# Design review: a minibinder against a DUF2147 domain-containing protein

The target is a DUF2147 domain-containing protein from Bacteroidota, possibly a single domain of it.

Target sequence: MKKAFFTLILTTVGICGAYAQIYVEGVKIGPDNTGQYIELDPQFRTDGRCTFKVDYGQSNPKEDHVTDENGKRFDFRSLVDGLNTFYAEGWEVAQITVVESGRRYLLKRRF

Starting binder sequence: MNEEILKEYEEAIKDIPELKGNEDDEYIQVVIIDGIKLSTNTYLEGDNYMIKFFLKKDGKVIVKRATVPKKEATKEKRKKIILELAKEALEEQ

Here is the predicted structure of the unmutated complex.
Amino acid sequence: MKKAFFTLILTTVGICGAYAQIYVEGVKIGPDNTGQYIELDPQFRTDGRCTFKVDYGQSNPKEDHVTDENGKRFDFRSLVDGLNTFYAEGWEVAQITVVESGRRYLLKRRF
Amino acid sequence: MNEEILKEYEEAIKDIPELKGNEDDEYIQVVIIDGIKLSTNTYLEGDNYMIKFFLKKDGKVIVKRATVPKKEATKEKRKKIILELAKEALEEQ
Repeated sequence: MKKAFFTLILTTVGICGAYAQIYVEGVKIGPDNTGQYIELDPQFRTDGRCTFKVDYGQSNPKEDHVTDENGKRFDFRSLVDGLNTFYAEGWEVAQITVVESGRRYLLKRRF
Repeated sequence: MNEEILKEYEEAIKDIPELKGNEDDEYIQVVIIDGIKLSTNTYLEGDNYMIKFFLKKDGKVIVKRATVPKKEATKEKRKKIILELAKEALEEQ
């Protein structure tokens, strides 16, 4: 009874979690290498796809592109696709700052 | 040992592609030698190509980067830069 209940819960959580791994310059980011806040700087292609620069407190601030595990810049379908991906990984928008080059998104860790 | 890895890597990247010179230009190649992942990525950023190299071993990642002006970015120059970054990364680990 108890094992069957845990199996269903773990399967559902595992499916949701499988879509939302975030790498910065090939380094997976998570609770062990980030604080309570990160800041996103979206970069737009001419067709509306979005890449991000991120400040998660990394030691070299120039190592800031969101990438796949191999270091290839990750193209999100849109800004919102990217924000939803970060939300699935436990990050919610806490503040939007307007700067000359556009908008910066301060995200706060939910968990 | 690093000389052997670098020599094998040089052979693996001897035929890198031409770049078109537009925002969709992106080159990535991943090579695995002796359990080390050697990855290179080149993309256009403004008037310069950004050339990155990633060395991944045992969960650790070393990143090296350089830029080259778009009009100076011949295959030979790009290959030379990639190998220099790989050497620097191998020496750092």

All structures and binding changes described here are computational predictions rather than experimental observations.

## I28F

With I28F, on the binder's first strand, the variant scores above the starting design and becomes the parent, the design on which further mutations are made. The isoleucine rests against target K72, while the phenylalanine reaches N70 as well. A broad ring probably covers more of this target loop, where the hydrocarbon part of the lysine offers a nonpolar surface.

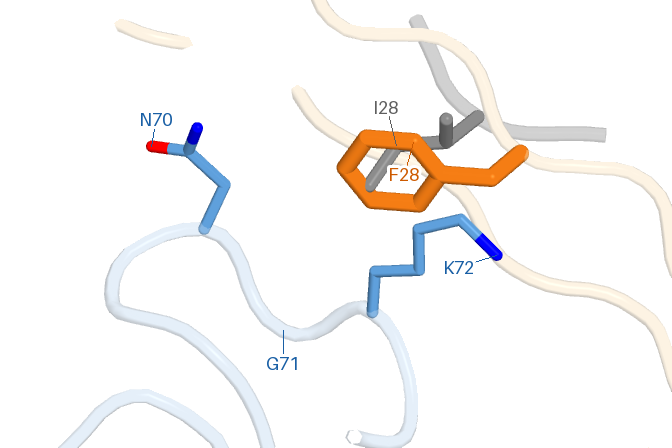
I28F beside target N70, G71 and K72, with the old side chain in gray, the new one in orange and target residues in blue. Each close-up shows one of several predicted models, with close polar atoms joined by dashes; the text goes by what most predictions agree on, which may be fewer bonds.

## K37F, E45R and R65E

Combining K37F and E45R on strand 2 with R65E on strand 4 sends computed binding sharply down. In the parent, K37 forms a salt bridge with target E69 and a hydrogen bond with N70, while binder E45 and R65 pair with target K53 and E63, respectively. The variant has no reliable predicted placement. Removing one charge and reversing two plausibly spoils these pairings, though the blame cannot be divided.

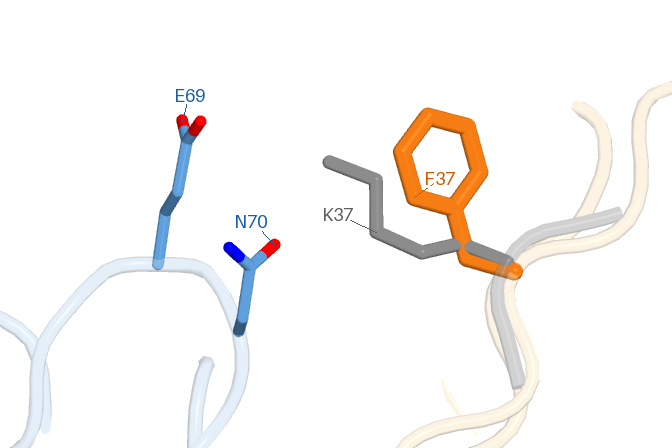
K37F near target E69 and N70, with the variant overlaid on the parent's pose.

## D24K, S39V and Y43V

A variant with D24K in a binder loop and S39V and Y43V on strand 2 ranks far lower than the parent. Beforehand, D24 hydrogen-bonds to target T46, S39 bonds to the backbone of target N70, and Y43 lies against target R73. The new complex is too uncertain to read. Valine offers neither a hydroxyl nor a ring, and lysine reverses the aspartate's charge, so any of the three could contribute.

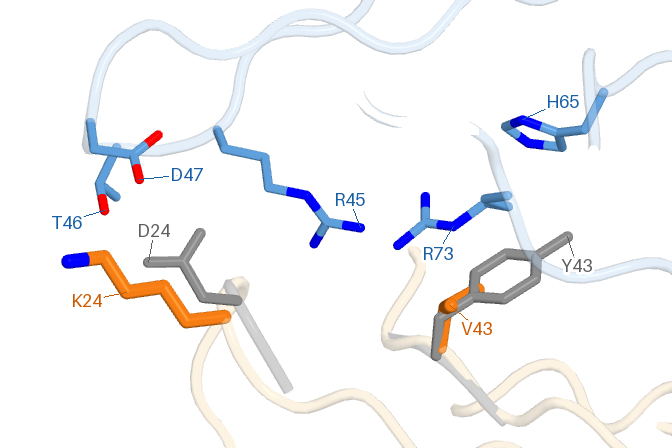
D24K and Y43V on the parent's pose, with target R45, T46, D47, H65 and R73.

## N41Q

Computed binding goes down with N41Q on strand 2. The asparagine hydrogen-bonds to the backbone of target G71. Glutamine, one methylene longer, bonds to the backbone of target R73 and leans on K72. The shorter amide appears better matched to this stretch of backbone, even though the longer one finds partners.

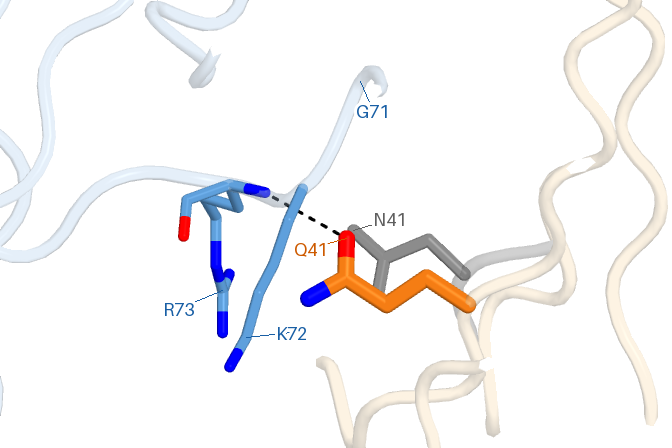
N41Q alongside target G71, K72 and R73.

## K52Y, F54L and V61L

Together, K52Y and F54L on strand 3 and V61L on strand 4 score far below the parent. Tyrosine at 52 still touches target E25 and bonds to the backbone of target K62, but the lysine's salt bridge to E25 is gone. Leucine at 54 only grazes the surface around target E25 and G71 that the phenylalanine covers. Leucine at 61 keeps target V27 and adds G26. The lost charge and looser fit are likely causes, although neither is tested alone.

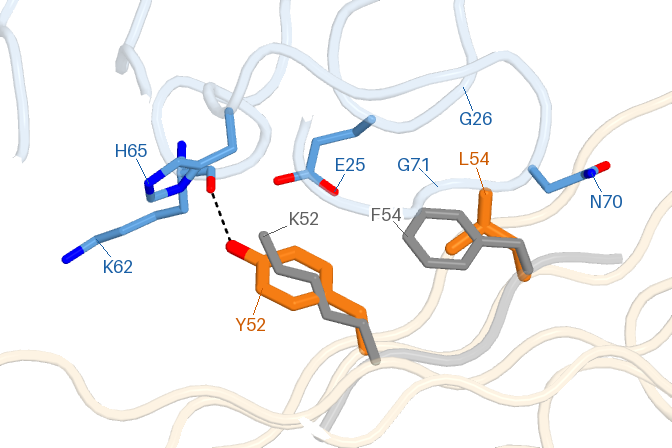
F54L and K52Y among target E25, G26, K62, H65, N70 and G71.

## F54Y

F54Y leaves computed binding about level, and the parent keeps its phenylalanine. Either ring sits on target E25 and G71, and tyrosine adds a hydrogen bond to E25. That bond may only repay the cost of taking the hydroxyl and carboxylate away from water.

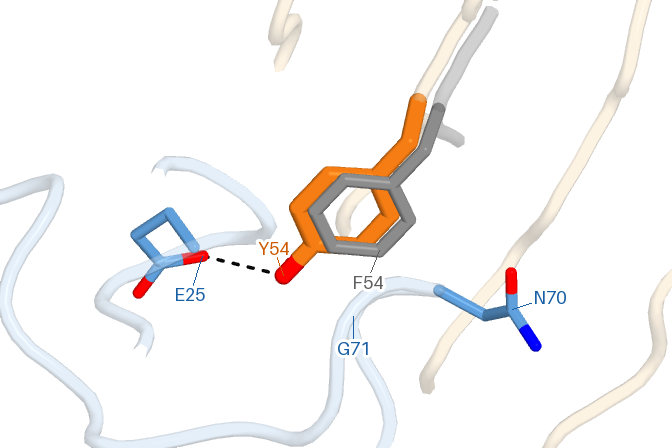
F54Y with target E25, N70 and G71.

## F28K

The F28K variant ranks much lower than the parent. The ring that covers target N70 and K72 is removed, and no dependable binding arrangement emerges. A flexible, positively charged chain is probably a poor substitute, especially beside the target's own lysine.

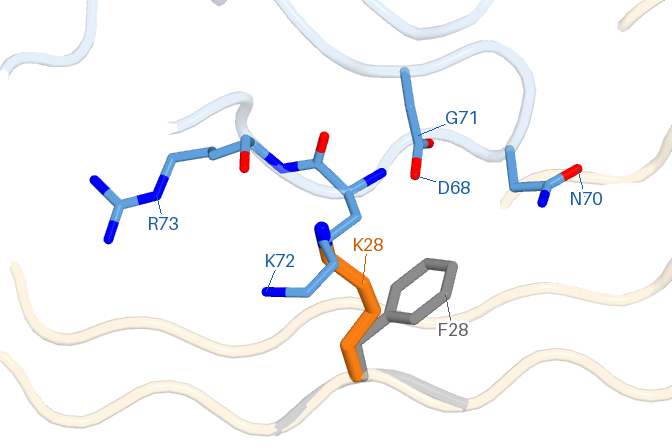
F28K superimposed on the parent's pose, near target D68 and N70 through R73.

## F28A

F28A scores below the parent, though by less than F28K. Alanine retains the contact with target K72 but loses N70. This suggests that the area covered matters, and that a small nonpolar group is less disruptive here than a positive charge.

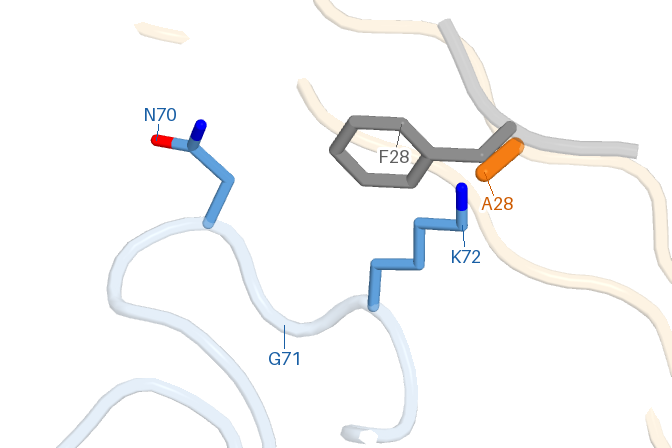
F28A facing target N70, G71 and K72.

## R65L

With R65L on strand 4, computed binding goes up, and this variant is the new parent. The arginine lies against target E63 and forms a salt bridge with it, whereas leucine settles on target K62. Elsewhere, binder E26 gains packing against target R73 and a hydrogen bond to its backbone, and binder Y43 reaches target H65. An exposed salt bridge often contributes little, so nonpolar contact with the lysine's stem, or the accompanying adjustment of the interface, may be worth more.

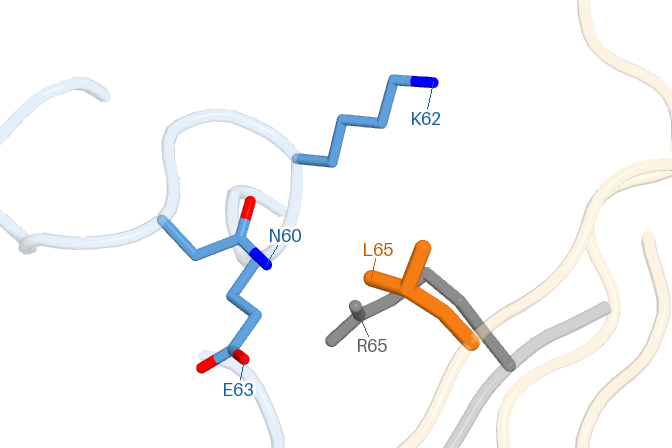
R65L next to target N60, K62 and E63.

## F54Y with L65 in place

Repeated on the new parent, F54Y again ranks about the same and is not kept. The tyrosine preserves the ring's contacts with target E25 and G71, and hydrogen-bonds to both E25 and the G71 backbone. Extra hydrogen bonds in a model do not necessarily bring stronger predicted binding.

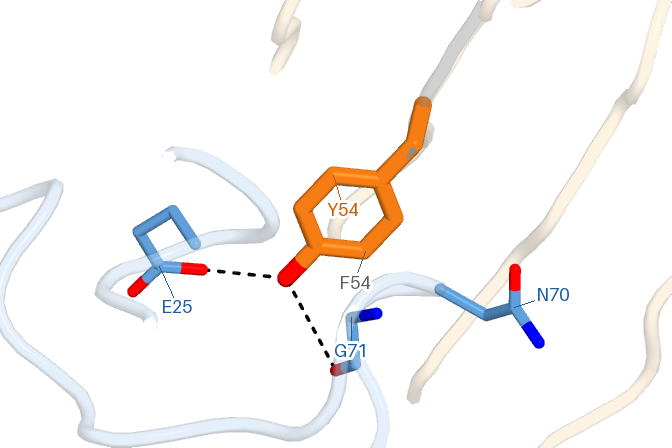
F54Y in the L65 binder, beside target E25, N70 and G71.

## E23Q, D24N and K52S

Computed binding falls steeply when the loop mutations E23Q and D24N accompany K52S. Q23 stays against target T46, but N24 loses the aspartate's hydrogen bonds to T46 and merely brushes it. Serine at 52 makes no lasting contact, giving up the lysine's salt bridges to target E25 and D64 and its bond to the K62 backbone. Binder E26 also loses its packing against target R73, and binder K56 its bond to target E69. Both variants that replace K52 fare badly, which suggests that it matters, but each carries other mutations.

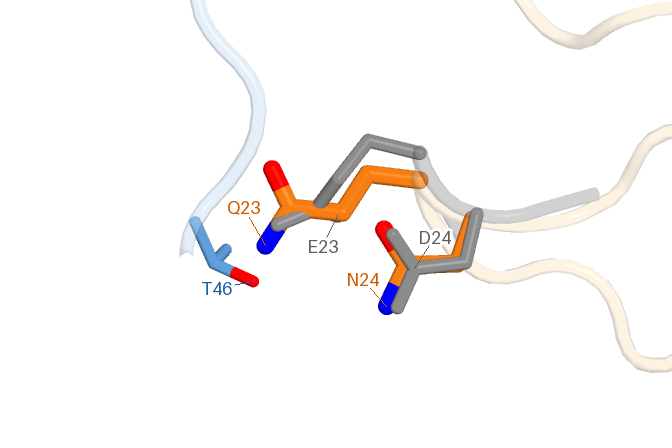
E23Q and D24N near target T46, with the parent overlaid on the variant's pose.

## D24E

The loop mutation D24E ranks lower than the parent. Aspartate nestles against target T46, hydrogen-bonding to its side chain and backbone, while the longer glutamate forms a salt bridge with target R49 instead. Binder E26 loses contacts with target R73, and binder N41 loses its bond to target G71. Since the charge is unchanged, the preference probably comes from side-chain length.

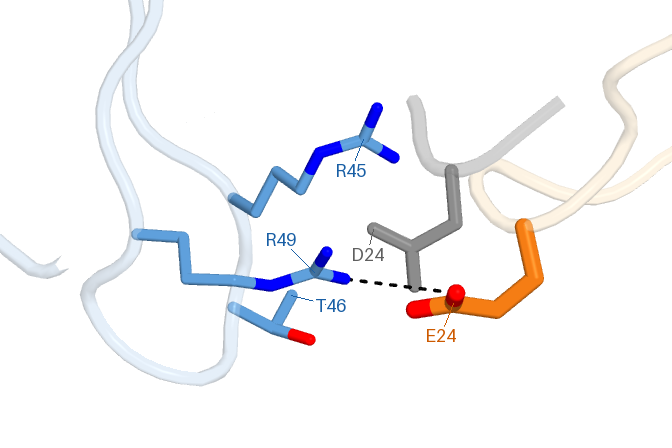
D24E with target R45, T46 and R49.

## F28L, K37E and K56L

The variant carrying F28L, K37E and K56L, on strands 1, 2 and 3, scores far below the parent. All three original residues engage one target loop: F28 covers N70 through K72, K37 hydrogen-bonds to N70, and K56 bonds to the E69 backbone. The variant cannot be placed with confidence. Disturbing that loop's partners together, while putting a negative charge near target E69, may explain the drop.

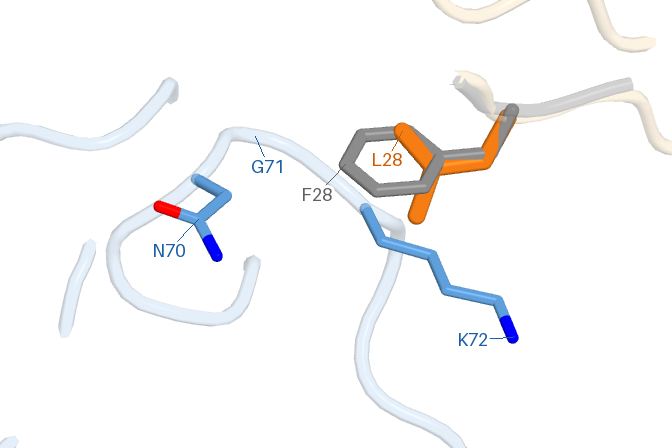
F28L mapped onto the parent's pose, beside target N70, G71 and K72.

## Y43N

On its own, Y43N on strand 2 takes computed binding far down. The tyrosine lies against target H65 and R73, and with asparagine the prediction yields no trustworthy complex. Histidine and arginine both have flat groups that pair well with an aromatic ring, which a short amide is unlikely to replace.

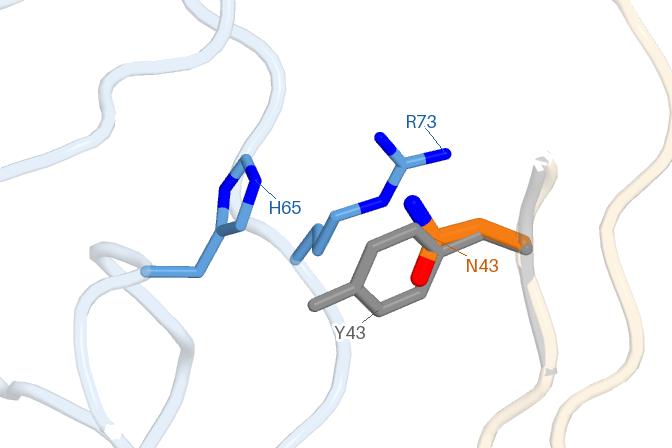
Y43N overlaid on the parent's pose, with target H65 and R73.

## K56F

K56F on strand 3 scores roughly even with the parent and is not carried forward. The lysine's hydrogen bond to the target E69 backbone gives way to ring contacts with target G26 and N70. Binder N41 gains a bond to the target R73 backbone as binder E26 loses its own, and binder D24 loses part of its hold on target T46. The gains and losses seem to cancel.

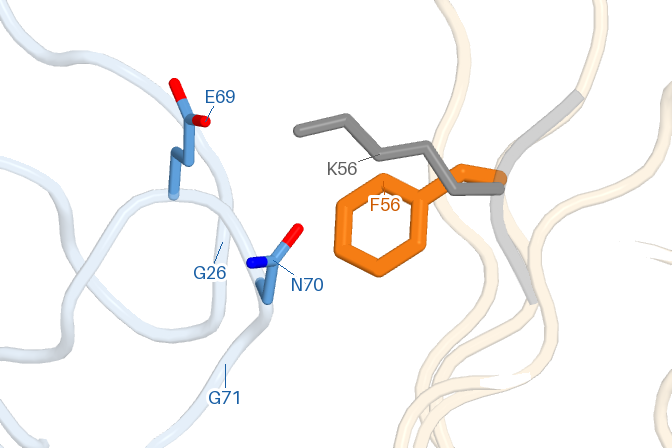
K56F among target G26, E69, N70 and G71.

## M1P, T40S and F54Y

With M1P at the N-terminus, T40S on strand 2 and F54Y on strand 3, the variant ranks higher and becomes the parent. Y54 again covers and hydrogen-bonds to target E25 and G71, while positions 1 and 40 have no consistent target contact before or after. Binder K37 gains packing against target N70, as does binder V63 against target E25. Binder E26 gives up its packing and backbone bond with target R73, but is no longer close to the like charge of target D75.

F54Y alone makes no clear difference on the same parent, so the gain appears to need at least one of the other mutations. The contacts do not reveal which, or how it acts.

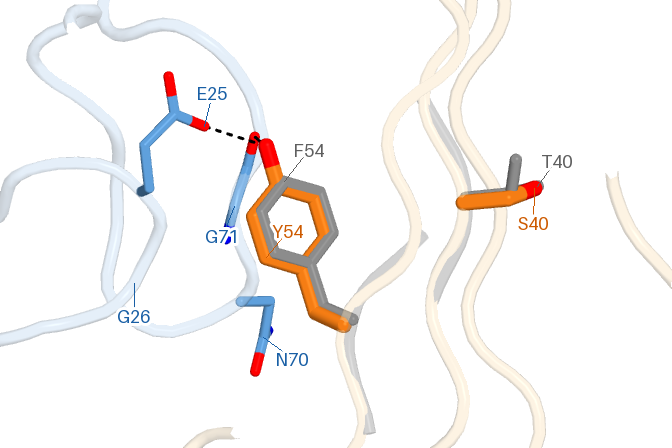
F54Y and T40S with target E25, G26, N70 and G71.

## E23D

Computed binding is essentially unchanged by the loop mutation E23D, so the parent stays. Glutamate touches target T46, while the shorter aspartate has no regular partner. That contact apparently contributes little, in contrast to those of the neighboring binder residue D24.

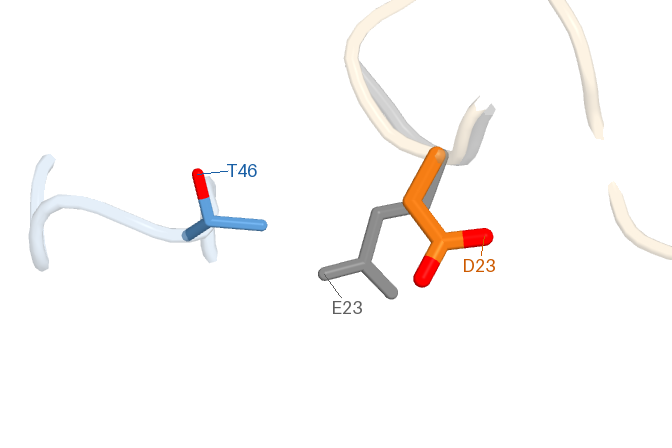
E23D near target T46.

## F28Q

F28Q puts the variant far below the parent in score. Glutamine keeps contact with target K72 and hydrogen-bonds to the N70 backbone, but lacks the ring's spread across N70 and G71. Binder D24 also lets go of target T46, while binder E23 picks up contacts with target R45 and T46. Along with the isoleucine, alanine and lysine results, this points to a need for broad nonpolar coverage that a hydrogen bond does not meet.

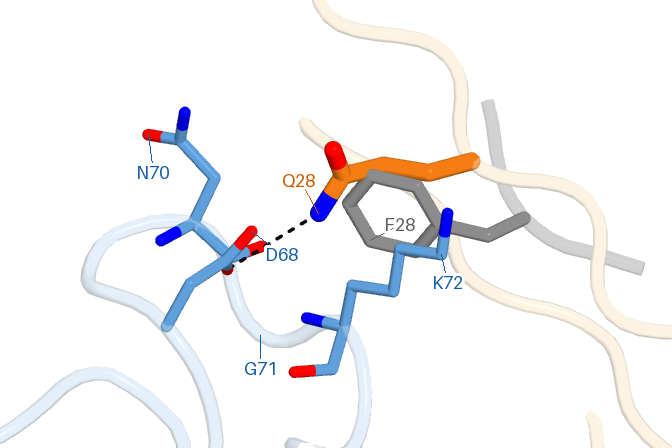
F28Q beside target D68, N70, G71 and K72.

## Y43R

The Y43R variant ranks far lower than the parent. Arginine still touches target R73, but loses H65 and brings its positive charge close to that of R73. Binder E23 and D24 lose contacts with target T46, and a salt bridge gained between binder K37 and target E69 does not compensate. Repulsion may contribute, but neutral asparagine also does poorly here, so the missing ring is the likelier common cause.

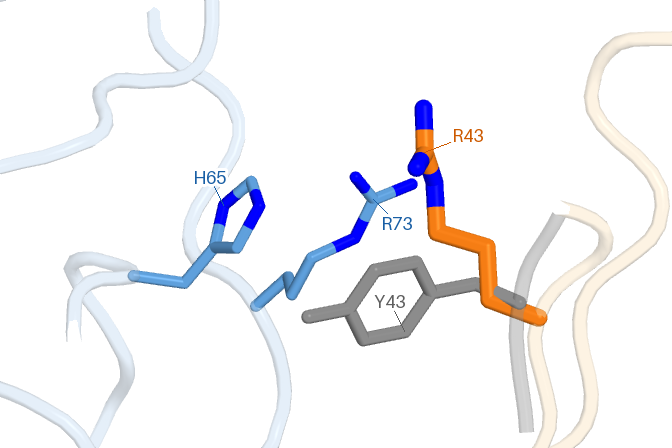
Y43R with target H65 and R73.

## The final design and what the target wants

The best design is the variant that adds M1P, T40S and F54Y to the earlier I28F and R65L. It scores far above the starting design, and its interface is predicted with confidence.

Final binder sequence: PNEEILKEYEEAIKDIPELKGNEDDEYFQVVIIDGIKLSSNTYLEGDNYMIKFYLKKDGKVIVKLATVPKKEATKEKRKKIILELAKEALEEQ

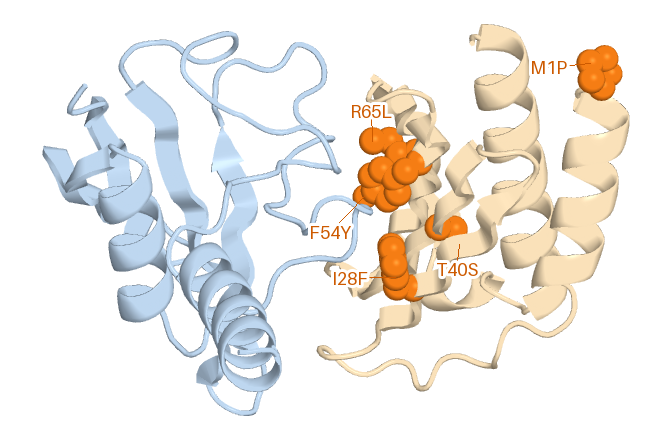
The whole final complex, with the target in pale blue, the binder in pale orange and side chains that differ from the start as orange spheres.

The predictions favor a binder sheet that lays aromatic rings on the target's largely polar loops. The clearest cases are binder F28, over target N70, G71 and K72, and binder Y43, against target H65 and R73. Every polar or charged replacement tried at these positions sharply lowers computed binding. At binder position 54, phenylalanine and tyrosine serve about equally against target E25 and G71 when compared directly. At position 65, leucine on target K62 is preferred to arginine paired with E63.

Around these residues, the predictions favor polar side chains of a particular length: aspartate at 24 for target T46, and asparagine over glutamine at 41, although N41 is not among the final design's contacts. Binder K52, which bridges target E25 and D64, is worth keeping, as are K37 near target N70 and E45 near target K53, but the evidence for those three comes only from combined mutations. There is more freedom at position 23, which accepts aspartate, and at 56, which accepts phenylalanine.

The changes to avoid, on these predictions, are removing the rings at 28 and 43, lengthening the side chains at 24 and 41, and stripping or reversing several interface charges at once. A new hydrogen bond or salt bridge is not enough reason to keep a mutation, particularly when it costs aromatic packing.